Nanobody design against a NIPSNAP family protein

Target, a NIPSNAP family protein from Enterobacterales: MPNVIEVLQYTLNPGTGDAFHSVMKCQSVPLHTSCGINVLRFGNSLHDNDNYYLVREFENLAKMEAVLAQFYADSRWREGPRSEIISMIQESHRVVMSGDLPIA

Starting nanobody, numbered sequentially along the chain: QVQLQESGGGLVQAGGSLRLSCTTSGLTFSIEQLSWFRQAPGEEREFVGAIGVYFGNTDYADSVKGRFTISRDNAKNTFYLQMNSLKTEDTAVYYCAASLKYRPIPTDNQDYWGQGTQVTVSS

Computed backbone of the complex, before any changes:
Amino acid sequence: MPNVIEVLQYTLNPGTGDAFHSVMKCQSVPLHTSCGINVLRFGNSLHDNDNYYLVREFENLAKMEAVLAQFYADSRWREGPRSEIISMIQESHRVVMSGDLPIA
Amino acid sequence: QVQLQESGGGLVQAGGSLRLSCTTSGLTFSIEQLSWFRQAPGEEREFVGAIGVYFGNTDYADSVKGRFTISRDNAKNTFYLQMNSLKTEDTAVYYCAASLKYRPIPTDNQDYWGQGTQVTVSS
Repeated sequence: MPNVIEVLQYTLNPGTGDAFHSVMKCQSVPLHTSCGINVLRFGNSLHDNDNYYLVREFENLAKMEAVLAQFYADSRWREGPRSEIISMIQESHRVVMSGDLPIA
Repeated sequence: QVQLQESGGGLVQAGGSLRLSCTTSGLTFSIEQLSWFRQAPGEEREFVGAIGVYFGNTDYADSVKGRFTISRDNAKNTFYLQMNSLKTEDTAVYYCAASLKYRPIPTDNQDYWGQGTQVTVSS
């Protein structure tokens, strides 16, 4: 069974791209790693600093849903980076794809 | 394909309480935000409240803040609108809606809508 790749895109409030990345790099992503969540890539878009991506990998769709629900309910996230992260997001969207798809 | 079904509407006296339910089915993991809207006869549909699916943050229209509460039961694919201290001006058809995008201030441009459930508040 193939793994799944989740690609999150965040449109950030204007001018918040660097602050958002600081929270992601210093708090949110390290917490993901400590919870066993595989973050493949994250960062500001090269053409728009206030457009941000987060790419995560999971064993399957059921595990993705369960692991993310647990992660965002964890007190370390809720009492840590949550408030600052939410304050900077204007919009978010995600795509979930098979990890076995070929790269063209 | 996301399908939404409201339930729990009815007649209630002013000052009373009512809980609406919205059951989601289909590709529900794709939903980023769940919202309640309402429409009184002859009026435009108005935002009531919303919950972010992953972050769990809630936002409410000023007219209902402190009286209405949104909650979610992920195991049952259902979210709720608990309405307390109801007023006659709360009389409307209530709709649940789902968006594939998260926005702190939801718009009427939702991806999926339920059929609506009538709430009537009598004086």

All structures and binding outcomes here came from computation, not from experiment.

With S30Q, Y54A and Y102F in place, the target was predicted to be engaged far worse than by the starting design. The mutant had no reliable pose. The binder's Tyr54, in CDR2, had packed against target Leu68, Tyr72 and Arg94 and hydrogen-bonded to Arg94. Binder Ser30 had only grazed Arg94, while Tyr102 had lain against target Ile89 with a backbone hydrogen bond to Ser92. Removing the Tyr54 ring was a plausible cause, but the swaps were not separated.

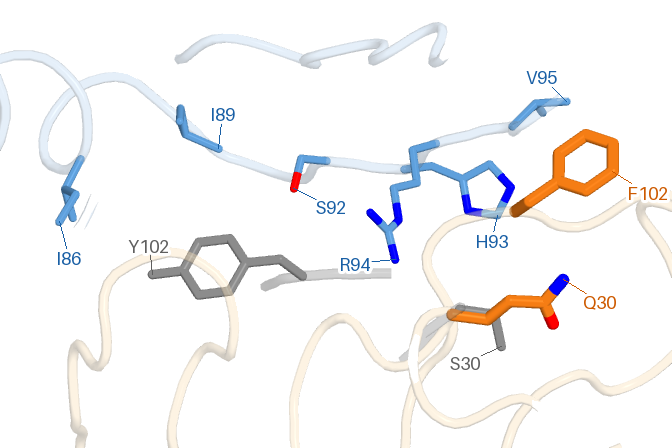
Y102F and S30Q laid onto the earlier pose near target Ile89, Ser92 and Arg94, with old side chains gray, new ones orange and target residues blue. Throughout, dashed lines are the polar contacts of just the one model drawn; only those that persist from model to model count as bonds in the text.

Next came L34A, in CDR1. It was predicted to help binding greatly, and the mutant became the incumbent. Neither leucine nor alanine made steady contact with the target, although the binder's Pro104 traded target Gln90 for Ile86. The smaller side chain may have let the loops settle differently, but the contacts did not explain so large a gain.

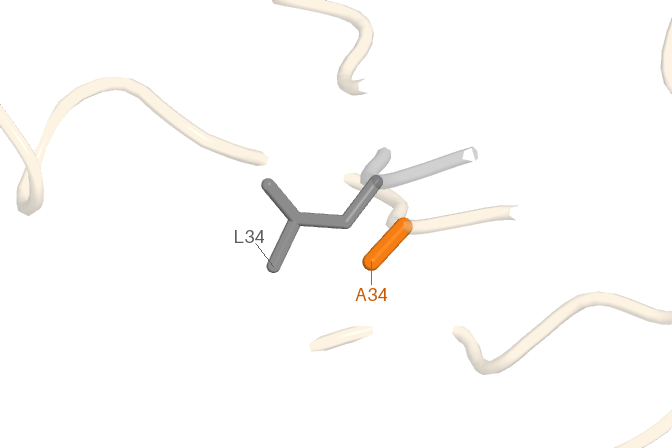
L34A, with no target residue close enough to draw.

With F29H, N57W and Y102V, the binder was predicted to bind far less tightly than the incumbent. No dependable pose emerged. Binder Phe29 had brushed target Leu61 and Glu65, Asn57 had rested on Ile86, and Tyr102 had made its backbone bond to Ser92. No single swap could be blamed from this mutant alone.

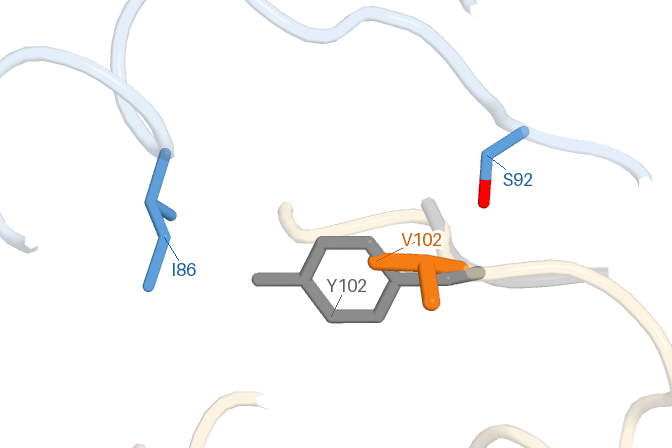
Y102V near target Ile86 and Ser92.

With P104K in place, the modelled target was engaged better, and the swap was kept. The CDR3 proline had lain against target Ile86 and Ile89; lysine instead packed against Gln90 and formed a backbone-to-backbone hydrogen bond with it. Proline has no amide hydrogen to donate, so replacing it probably let the loop pair with this target strand. Binder Phe55 also gained target Ile85 and Tyr102 gained Glu91, while Lys101 lost its salt bridge to Glu91.

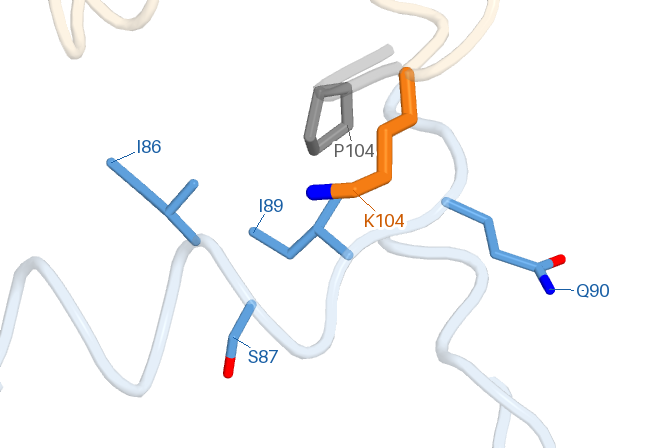
P104K beside target Ile86, Ser87, Ile89 and Gln90.

Y102V was then tried alone. It was predicted to hurt binding badly. Valine kept the backbone bond to target Ser92 but lost the tyrosine's packing against Ile89 and Glu91. A new hydrogen bond from binder Lys104 to the target's Ser87 backbone did not compensate. The short, branched side chain apparently could not cover the surface that the ring had.

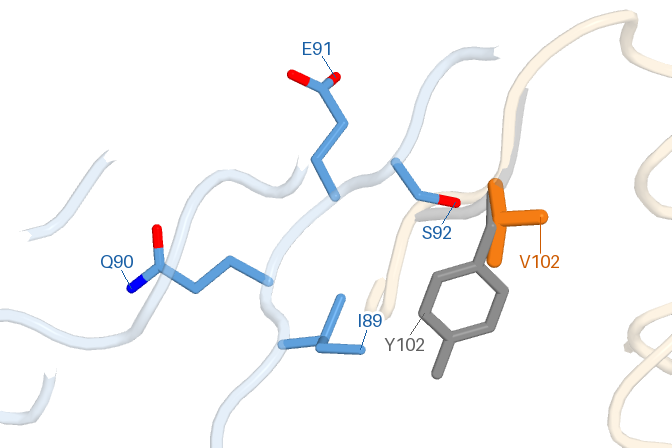
Y102V beside target Ile89, Glu91 and Ser92.

With N57V, in CDR2, the binder appeared in the model to bind less tightly. Valine rested on target Ile86 just as asparagine had. Binder Lys104 gained hydrogen bonds to the backbone of target Ile86 and Ser87, and Phe55 lost Ile85. These shifts did not clearly explain the decline, but a more hydrophobic neighbor for Ile86 had brought no benefit.

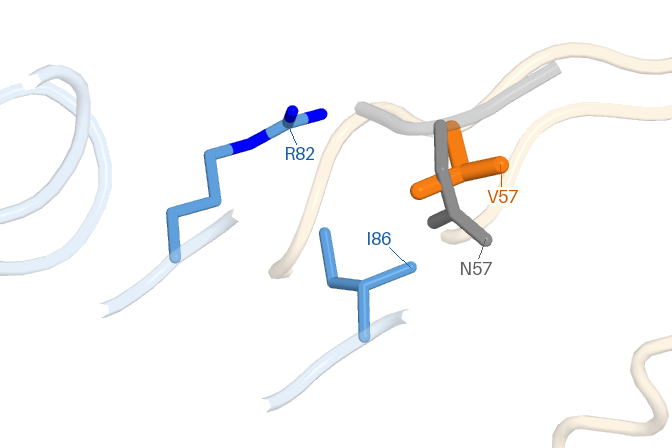
N57V near target Arg82 and Ile86.

With Y102W in place, the target was predicted to be engaged about as well as by the incumbent, which stayed. Tryptophan preserved the contacts with target Ile89, Glu91 and Ser92 and added Gln90. Binder Lys104 gained a bond to the target's Ser87 backbone, while Phe55 lost Ile85. Another large aromatic seemed able to do the tyrosine's job.

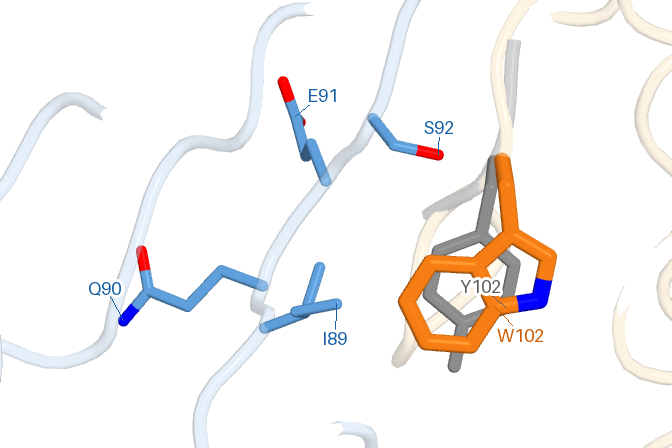
Y102W beside target Ile89, Gln90, Glu91 and Ser92.

The next mutant combined G56Y, K101Q and R103T. It was predicted to hurt binding. Binder position 56 only skimmed target Arg82 with either residue, and Gln101 kept the lysine's contact with His93 while adding a hydrogen bond. Binder Tyr102 gained packing against Ser92. Thr103, however, hardly reached the target, where arginine had packed and formed a salt bridge with Glu91. That lost charge pair was the likeliest cost, though it was not isolated.

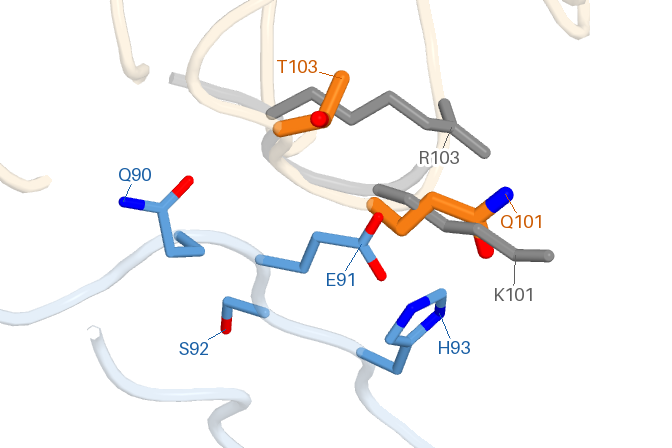
K101Q and R103T along target Gln90, Glu91, Ser92 and His93.

With L100E, in CDR3, the binder was predicted to bind about as tightly, and the swap was not kept. Leucine had made no steady target contact, and the glutamate residue gained a backbone hydrogen bond to target His93. That bond evidently added little.

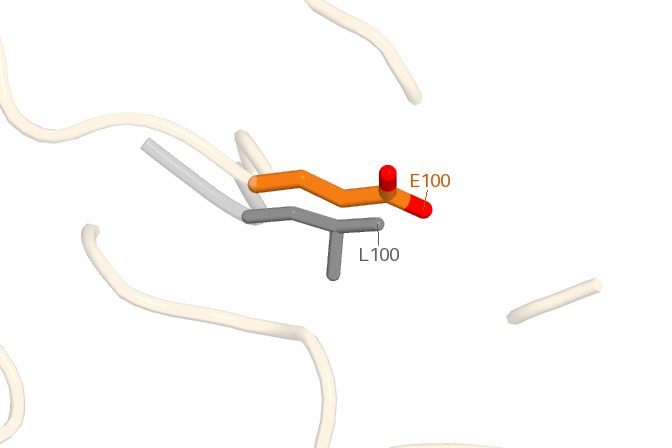
L100E, with no target residue within drawing range.

With F55L in place, the modelled target was engaged far worse. The CDR2 phenylalanine had nestled among target Tyr72, Trp77, Ile85, Ile86 and Ile89. Leucine kept the backbone hydrogen bond to target Arg82 but no longer reached Ile85 or Ile89. Hydrophobicity alone seemed insufficient: this pocket probably needed the size and flat face of a ring.

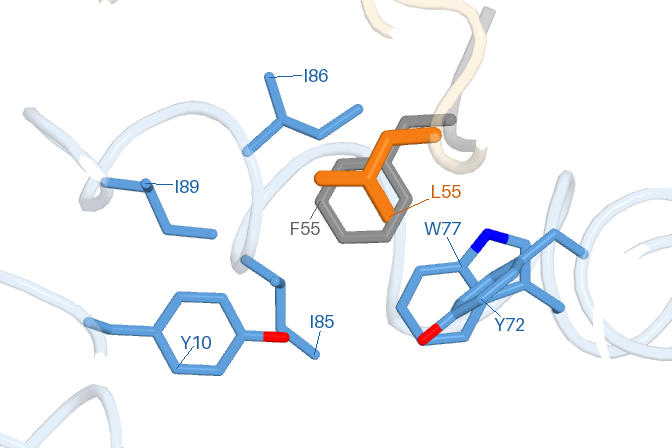
F55L among target Tyr72, Trp77, Ile85, Ile86 and Ile89.

E32K, in CDR1, followed. It was predicted to weaken binding. Glutamate had formed a salt bridge with target Arg94. Lysine still packed there and found a hydrogen bond to target Ser92, but it set a positive charge beside the arginine. Turning attraction into repulsion probably outweighed the new bond.

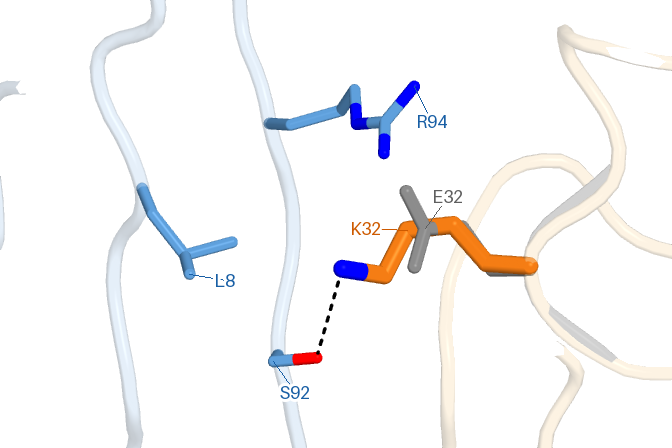
E32K near target Ser92 and Arg94.

With E32Q, L100E and Q110P, the binder was predicted to bind more tightly, and this mutant became the incumbent. Gln32 stayed against target Arg94 without the salt bridge, Glu100 lightly touched Ser92 and His93, and CDR3 position 110 had no steady contact before or after. Binder Phe29 gained target Val96, Tyr102 traded packing on Glu91 for Ser92, Lys104 bonded to the Ser87 backbone, and Phe55 lost Ile85. L100E alone had been neutral, and the gain could not be assigned to one swap. It did suggest that the Arg94 salt bridge was dispensable.

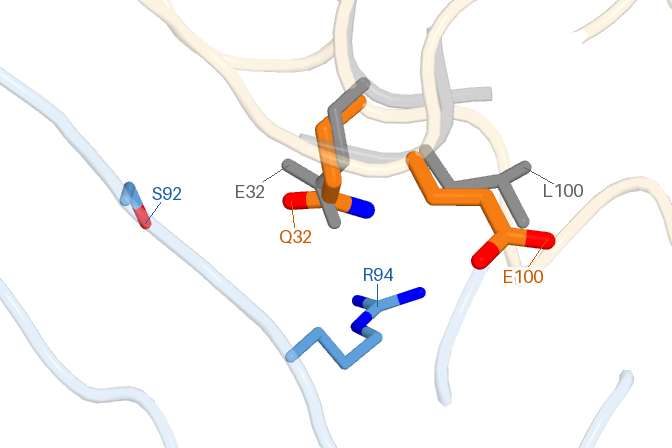
E32Q and L100E near target Ser92 and Arg94.

With E100R in place, the target was predicted to be engaged worse than by the new incumbent. The glutamate's faint contacts with target Ser92 and His93 disappeared, and binder Phe29 lost Val96. Leucine had also lacked contact here without penalty, so the added positive charge, next to the binder's own Lys101, may have been the problem.

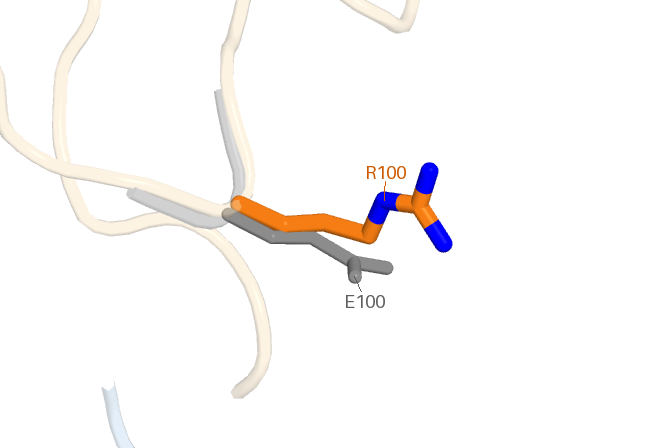
E100R, with no target residue near enough to show.

Then came K104R. It left predicted binding about unchanged, and lysine stayed. Arginine kept the backbone pairing and packing with target Gln90 and the bond to the Ser87 backbone. It gave up packing on Ser87 and added hydrogen bonds to target Asn13 and the Ile89 backbone. The extra bonds brought no gain, consistent with the shared backbone pairing mattering most.

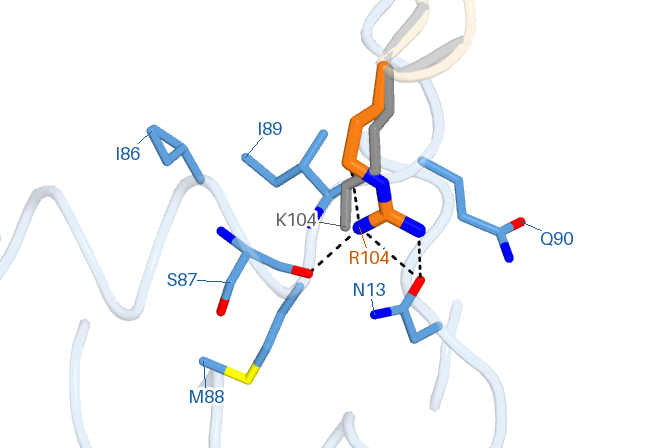
K104R near target Asn13, Ser87, Ile89 and Gln90.

With Y102W, now on the newer incumbent, the binder again appeared in the model to bind about as tightly, and tyrosine was retained. Tryptophan held the contacts with target Ile89 and Ser92 and spread onto Ile86 and Glu91. Tyrosine apparently already covered the surface that mattered.

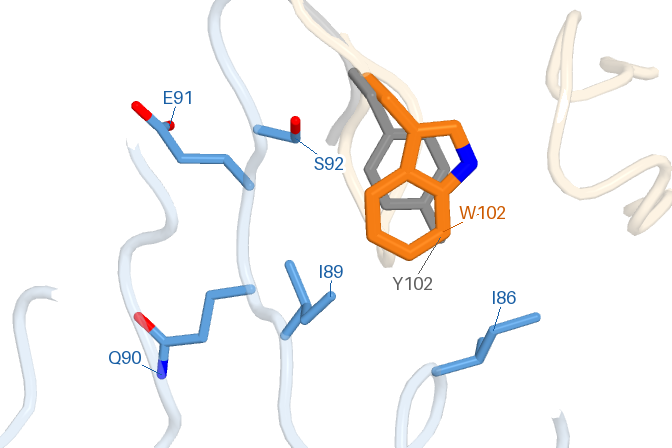
Y102W beside target Ile86, Ile89, Glu91 and Ser92.

With N57R, Y102F and R103H in place, the modelled target was engaged far worse. Arg57 still grazed target Arg82, a like charge, and lost the asparagine's slight contact with Ile86. Phe102 kept target Ile89 and the backbone bond to Ser92 but no longer packed against that serine. His103 replaced the packing and salt bridge at target Glu91 with a hydrogen bond. Any of these could have contributed, so phenylalanine itself remained unjudged.

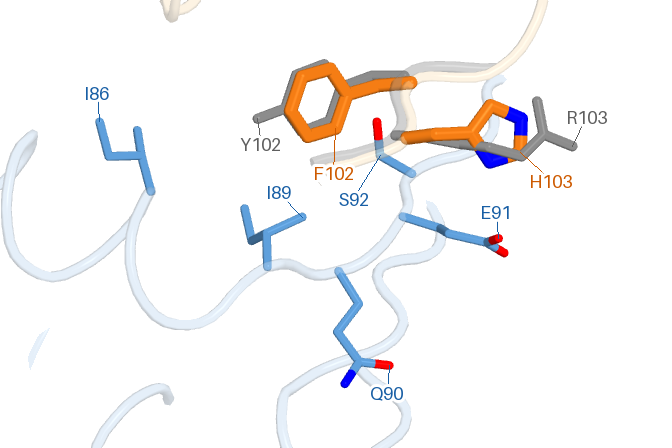
Y102F and R103H beside target Ile89, Glu91 and Ser92.

The next mutant reversed three earlier swaps with Q32E, E100L and K104P. It was predicted to hurt binding severely. Glu32 regained the salt bridge to target Arg94, and Leu100 made no steady contact. Pro104 returned to target Ile86 and Ile89, giving up the hydrogen bonds to Gln90 and Ser87, while binder Tyr102 lost its packing against Ile89 and Ser92. The result fitted the earlier benefit of removing that proline, though the other reversals may have shared the blame.

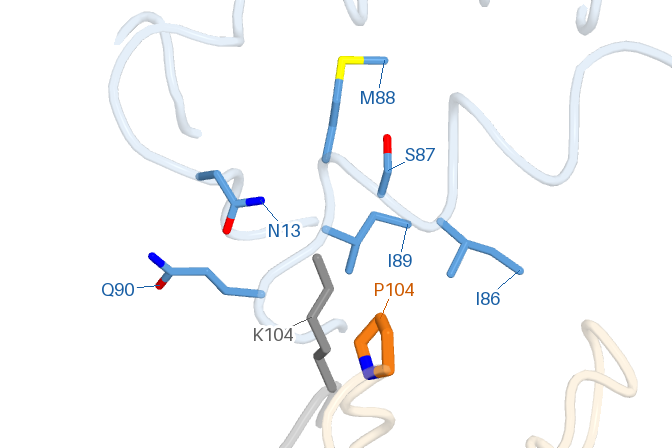
K104P near target Ile86, Ser87, Ile89 and Gln90.

With Y102Q, the binder was predicted to bind far less tightly. Glutamine, like valine, kept only the backbone bond to target Ser92, and the packing against Ile89 and Ser92 vanished. With both a small hydrophobic and a flexible polar replacement faring poorly, the aromatic ring looked like the essential feature.

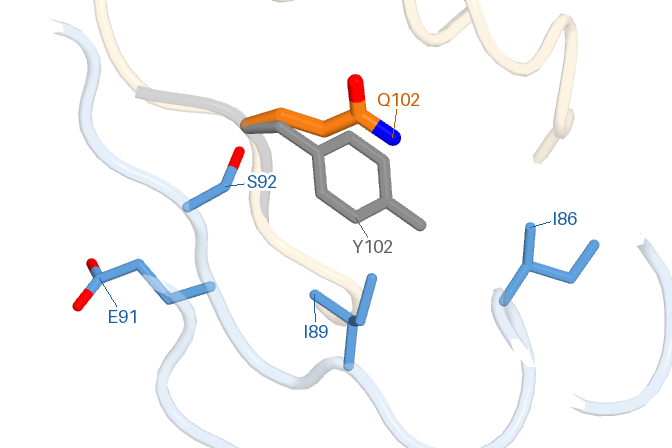
Y102Q beside target Ile89, Glu91 and Ser92.

The best design overall carried E32Q, L34A, L100E, P104K and Q110P. It had a confidently modelled interface and was predicted to bind far better than the start.

Final sequence: QVQLQESGGGLVQAGGSLRLSCTTSGLTFSIQQASWFRQAPGEEREFVGAIGVYFGNTDYADSVKGRFTISRDNAKNTFYLQMNSLKTEDTAVYYCAASEKYRKIPTDNPDYWGQGTQVTVSS

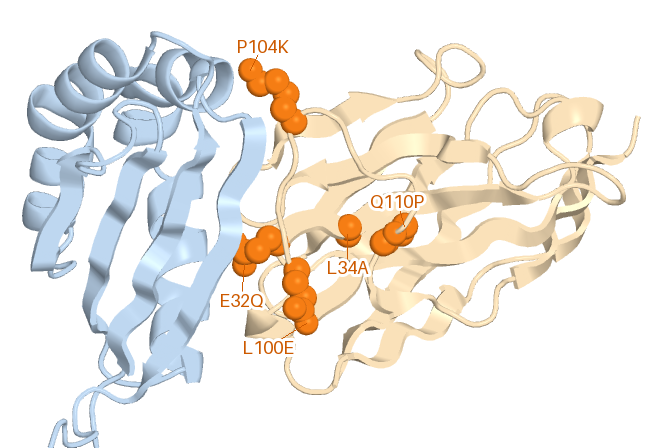
The final complex, with the target pale blue, the binder pale orange and the side chains that differ from the start as orange spheres.

The predictions favored a binder with aromatic anchors and a CDR3 paired along the target's strand from Gln90 to His93. Binder position 55 wanted phenylalanine, rather than leucine, in the pocket of target Tyr72, Trp77, Ile86 and Ile89. Position 102 wanted tyrosine or tryptophan over target Ile89, with its backbone bonded to Ser92. Position 104 did well with lysine or arginine, whose backbones paired with target Gln90. Small alanine was strongly favored over leucine at binder position 34, away from the contact surface.

Other contacts looked worth keeping, although they were changed only in combination. Binder Tyr54 lay against target Leu68, Ala69, Tyr72 and Arg94, Phe29 against Leu61, Met64, Glu65 and Val96, and Lys101 against His93, while Arg103 formed a salt bridge with Glu91. On the binder, the predictions argued against valine or glutamine at 102, proline at 104, valine at 57, arginine at 100, and a positive charge at 32 facing the target's Arg94.